Minibinder variants against a Mycoplasma anseris leucine-rich repeat protein

The target is the leucine-rich repeat domain-containing protein from [Mycoplasma] anseris.

Target sequence: MKNKIIGNKAFEGCTGLTSINIPESVTLIGDSAFKGRSSLTSINIPESMFLIGDRAFEGCSGLTSINIPESVTWIGDSAFWGCSGLKEITIPNSVTSIGDSAFEGCTGLTSINIPESATSIGNYAFSGCSSLASINIQRSVTSIKQGAFNHTPFLENLKKEFGENPIVINGITYVE

Starting binder, the first baseline: DLERVLSEDEARKRIKRMLIAILEILEEIKDGDDSFVEEFYEEMEDFKEFLEKNGMEPFGERRVERLEEFFEDILKRR

All structures and outcomes here are computed predictions of the binding interface, not measurements.

1. The binder mutations D9->E and K30->Y together score far below the baseline. In the starting binder, both positions lie on helix 1, with D9 near the like-charged target D100 and K30 grazing target S25. Glutamate keeps the negative charge, so it may preserve that repulsion. The variant has no reliably predicted binding position, however, and the loss cannot be assigned to either mutation.

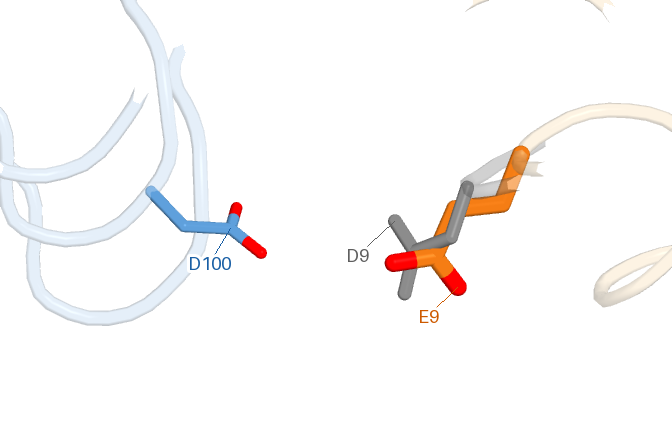
D9->E near target D100, with the variant laid onto the earlier pose, the old side chain in gray, the new one in orange and the target residue in blue. Only one of the repeated predictions is pictured each time, with dashes for its possible hydrogen bonds; the text follows the consensus of the predictions, so the two can differ.

2. Pairing L19->F with R66->K also scores far below the starting binder. Binder L19 on helix 1 rests against target F50 and W74, while R66 on helix 3 lies along target F50, S71 and T73. A phenyl ring might crowd this aromatic patch, but the new complex is too uncertain to show it.

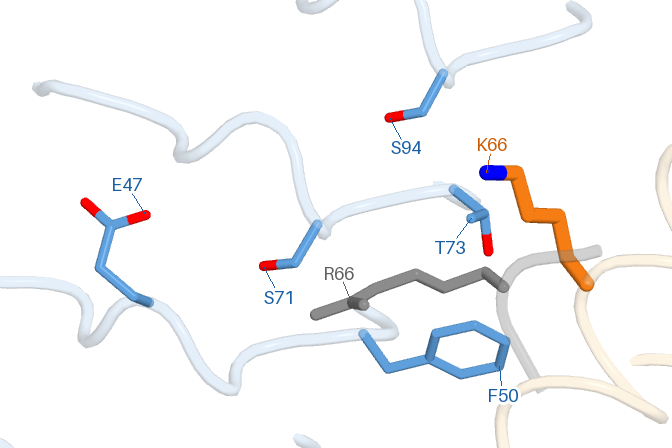
R66->K with target F50, S71, T73 and S94.

3. With P58->E and R62->H, the variant scores above the baseline and replaces it. On helix 3, P58 only brushes target T96, and E58 finds no steady partner. H62 keeps the arginine's contact with target S94 but not with T96, and binder F59 loses a backbone hydrogen bond with T96. These lost contacts do not explain the gain.

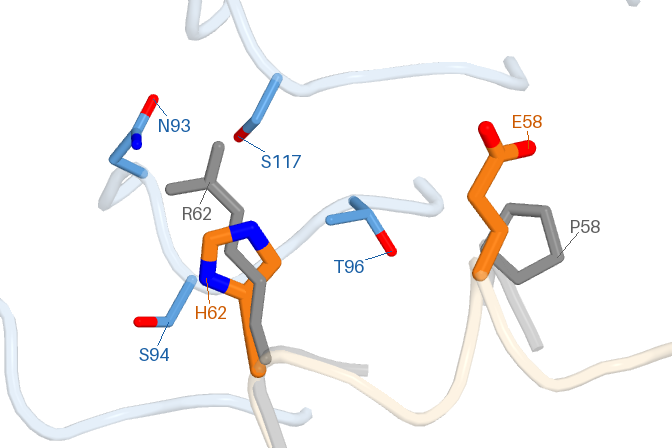
P58->E and R62->H near target N93, S94 and T96.

4. I20->V, E24->Y and E27->D, all on helix 1, score above the baseline and are carried forward. V20 touches target L51 as well as L28. Where E24 has no stable contact, Y24 lies against target I5 and L28. D27 stays on target K4 while giving up K2, and binder H62 gains a hydrogen bond to target S94. Better coverage of the hydrophobic surface is a plausible cause, though no mutation is tested alone.

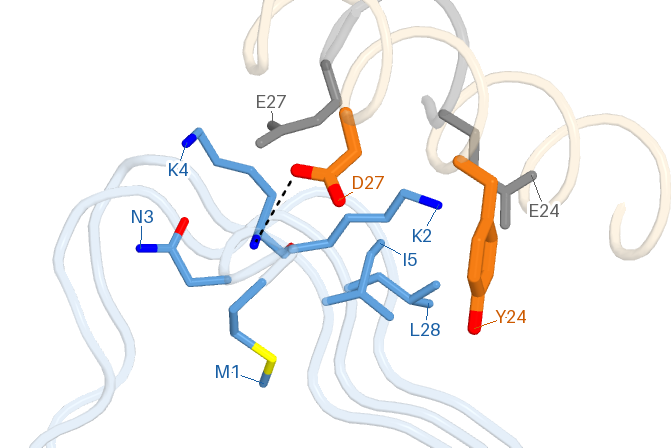
E24->Y and E27->D with target K2, K4, I5 and L28.

5. The variant carrying V20->I and H62->I scores far below the baseline. It enlarges a side chain that fits against target L28 and L51, and removes the histidine that hydrogen-bonds to target S94. Either could matter, and the prediction offers no dependable arrangement from which to judge.

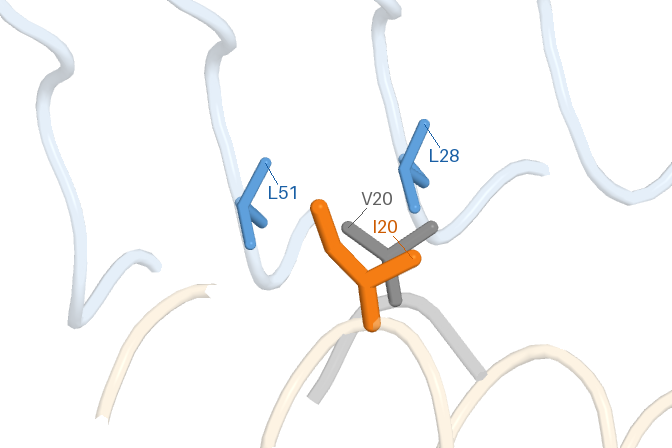
V20->I beside target L28 and L51.

6. Combining R12->H, E28->K and R63->Y gives a score far below the baseline. Binder R12 touches target W74 and hydrogen-bonds to S97, while E28 forms a salt bridge with target K2. Binder R63 lies against target F50 and T73 and bonds to the T73 backbone. The variant's placement is uncertain, but the rings probably cannot reproduce arginine's reach and hydrogen bonding, and K28 may repel target K2.

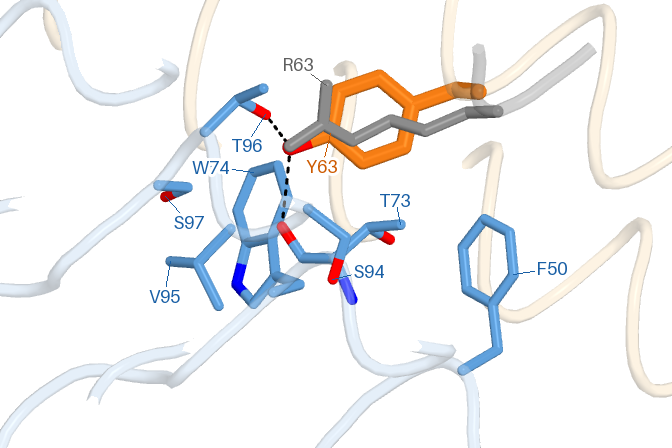
R63->Y among target F50, T73, W74 and T96.

7. K16->Q with E28->K scores far below the baseline. Binder K16 on helix 1 bridges to target D31 and D54 and leans on W74. Neutral glutamine cannot form those salt bridges, and the charge reversal at binder position 28 removes another with target K2. Lost charge pairing is a likely explanation, although no trustworthy complex emerges to confirm it.

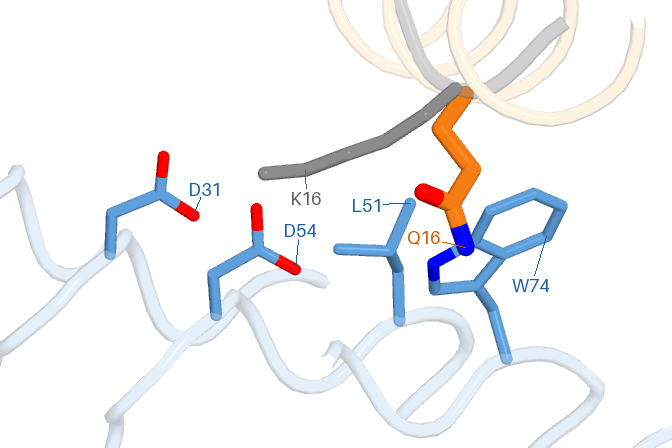
K16->Q, with the variant laid onto the earlier pose, near target D31, L51, D54 and W74.

8. K30->D and H62->I score above the baseline, and both are kept. D30 adds a salt bridge with target K4, where K30 had placed one positive charge against another. I62 loses the hydrogen bond to target S94 and only skims that residue. Elsewhere, binder K16 reaches target L51, L23 reaches target L28, and R66 bonds to the backbone of target E70. The new charge pair may drive the gain. Isoleucine at binder position 62 is tolerated here, which shifts suspicion in variant 5 toward V20->I.

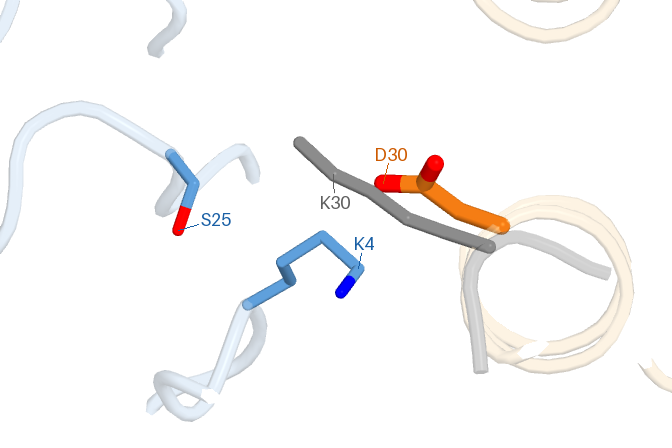
K30->D with target K4 and S25.

9. On helix 3, F59->H plus L67->F scores far below the baseline. F59 contacts target W74, whereas H59 merely grazes target T119. F67 still meets target F50, as the leucine does. Binder R63 loses its contacts with target F50 and T73, including the backbone hydrogen bond, while it and binder E61 pick up contacts with target T96. This suggests that the helix shifts unfavorably, with either mutation a possible cause.

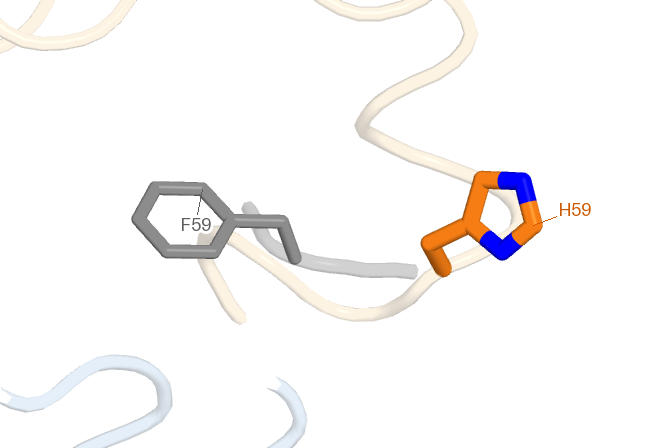
F59->H, with the old binder laid onto the new pose and no target residue close enough to draw.

10. F59->E alone scores above the baseline and is adopted. The ring contact with target W74 gives way to faint contacts with T96 and S97. Binder I62 settles against target S94, but K16 leaves target L51 and R66 loses hydrogen bonds to target E70 and S94. The contacts give no clear reason for the improvement, although the result shows that binder position 59 does not need an aromatic ring.

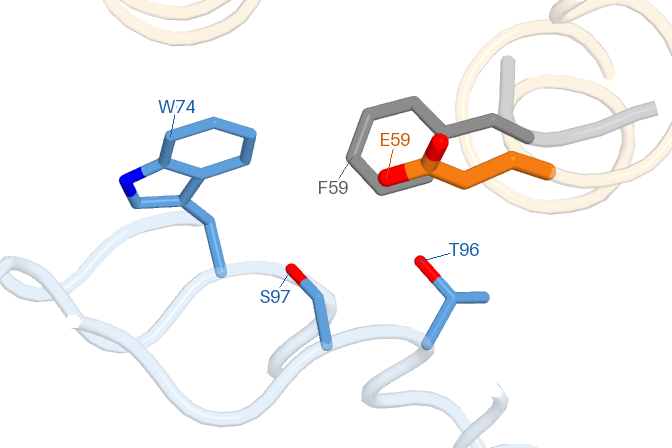
F59->E near target W74, T96 and S97.

11. The combination of R12->K, Y24->F and R63->F scores far below the baseline. K12 retains target W74 and the salt bridge with D77, but lacks arginine's hydrogen bonds to S97 and the I75 backbone. F24 keeps target I5 and loses L28. F63 still touches target T73 and W74, but loses F50 and the hydrogen bonds to T73 and T96. Binder V20, I62 and R66 also shed contacts. All three mutations remove hydrogen-bonding groups, suggesting that charge or bulk alone is not enough, though their effects cannot be separated.

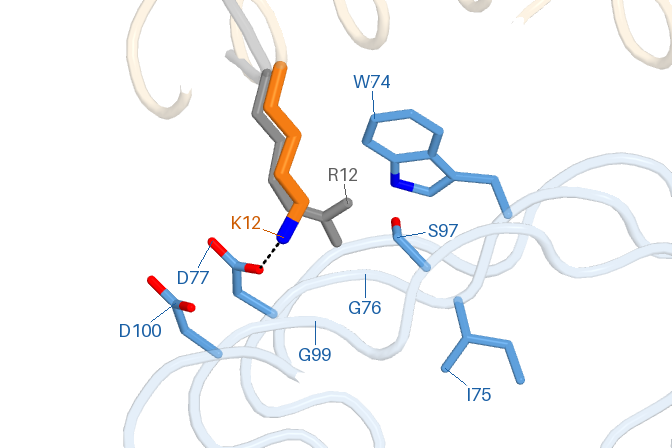
R12->K with target W74, I75, D77 and S97.

12. When E8->S accompanies V20->I, the score falls far below the baseline. On helix 1, S8 makes a hydrogen bond to target K145 in place of a salt bridge. I20 holds target L28 but loses L51. Both changes could contribute, and a preference for valine at binder position 20 would agree with variants 4 and 5.

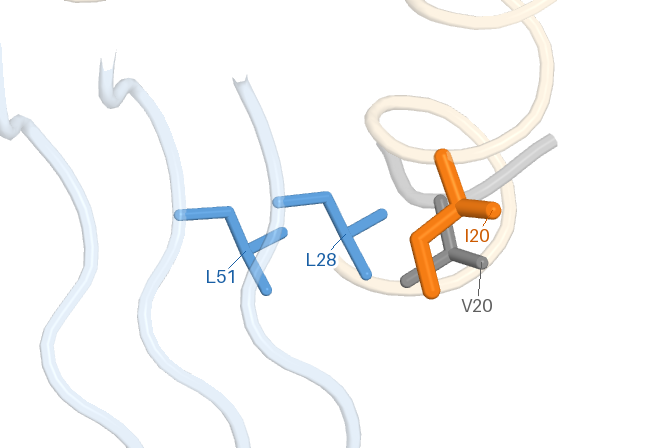
V20->I shown with target L28 and L51.

13. E8->M together with R66->Y scores far below the baseline. Methionine cannot keep the salt bridge to target K145, and tyrosine puts a rigid ring where a flexible arginine lies along target F50 and S71. These are only possible causes, since the variant cannot be placed on the target with confidence.

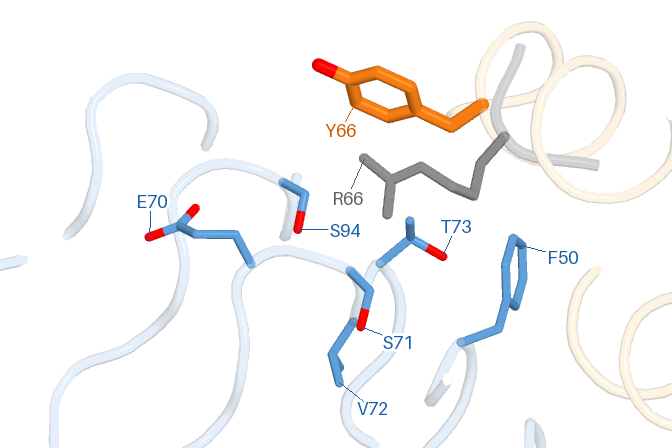
R66->Y, with the variant laid onto the earlier pose, near target F50, E70, S71 and S94.

14. D27->A and F70->M score above the baseline, making this variant the new baseline. A27 still touches target K4 but gives up the salt bridge and the contact with I5. M70 on helix 3 keeps target T27 and loses F50. Binder E59 now lies against target T96 and hydrogen-bonds to it, R66 regains the target E70 backbone, and I62 moves off target S94. The gain may come from these helix 3 hydrogen bonds, while binder D30 and D31 still pair with target K4.

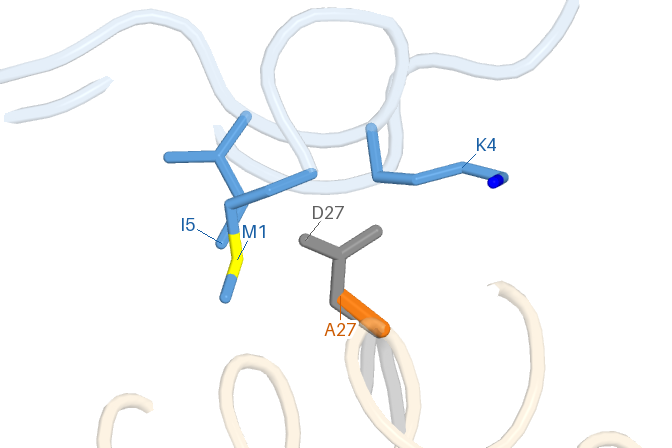
D27->A beside target M1, K4 and I5.

15. R66->K alone scores level with the baseline, so arginine stays. R66 touches target F50 and S71 and hydrogen-bonds to S94 and the backbones of E70 and S71. K66 contacts target F50 and T73 without those bonds, and binder I62 returns to target S94. The bonds thus appear dispensable or compensated, which makes L19->F the likelier problem in variant 2, albeit in a different background.

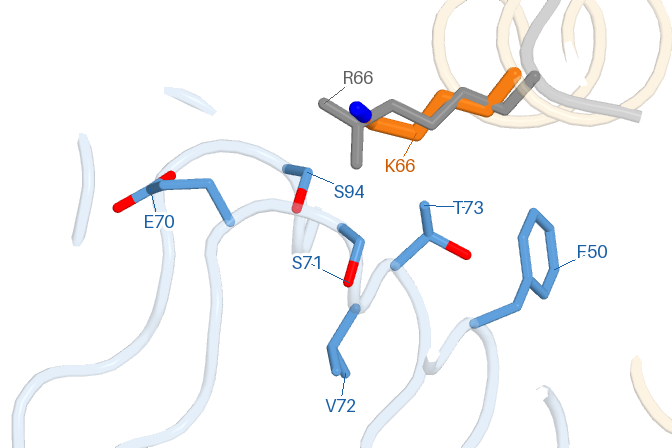
R66->K among target F50, E70, S71, T73 and S94.

The best design is variant 14, which scores far above the start and has a confidently predicted interface. It carries I20->V, E24->Y, E27->A, K30->D, P58->E, F59->E, R62->I and F70->M.

Final sequence: DLERVLSEDEARKRIKRMLVAILYILAEIDDGDDSFVEEFYEEMEDFKEFLEKNGMEEEGEIRVERLEEMFEDILKRR

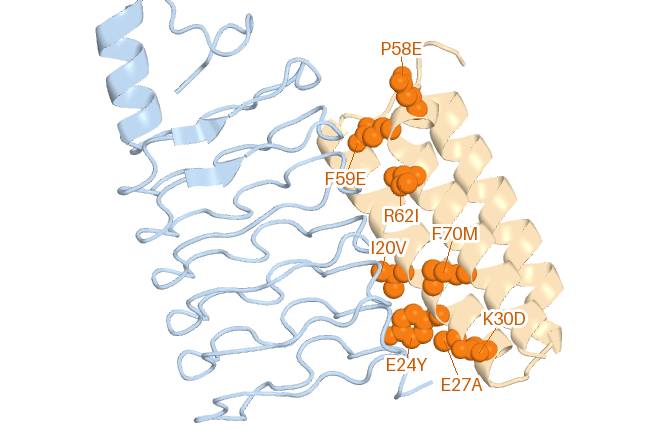
The whole final complex, with the target in pale blue, the binder in pale orange and side chains that differ from the start as orange spheres.

The predictions favor a binder whose helix 1 covers the target's hydrophobic surface at I5, L28, F50, L51 and W74, using aliphatic I15, L19, V20 and L23 and aromatic Y24. Complementary charges surround it: binder E8 pairs with target K145, R12 with target D77, K16 with target D31 and D54, and D30 and D31 with target K4. On helix 3, binder R63 combines contact with the target's aromatic patch and hydrogen bonds to T73 and T96, supported by binder L67 on target F50. Binder position 59 favors glutamate over phenylalanine, 66 accepts arginine or lysine, and 27 can be small.

The changes to avoid, all inferred from combined mutations, are larger side chains at binder positions 19, 20 and 67, replacement of the arginines at 12 and 63, loss of charge at 8 or 16, and a positive charge at 28.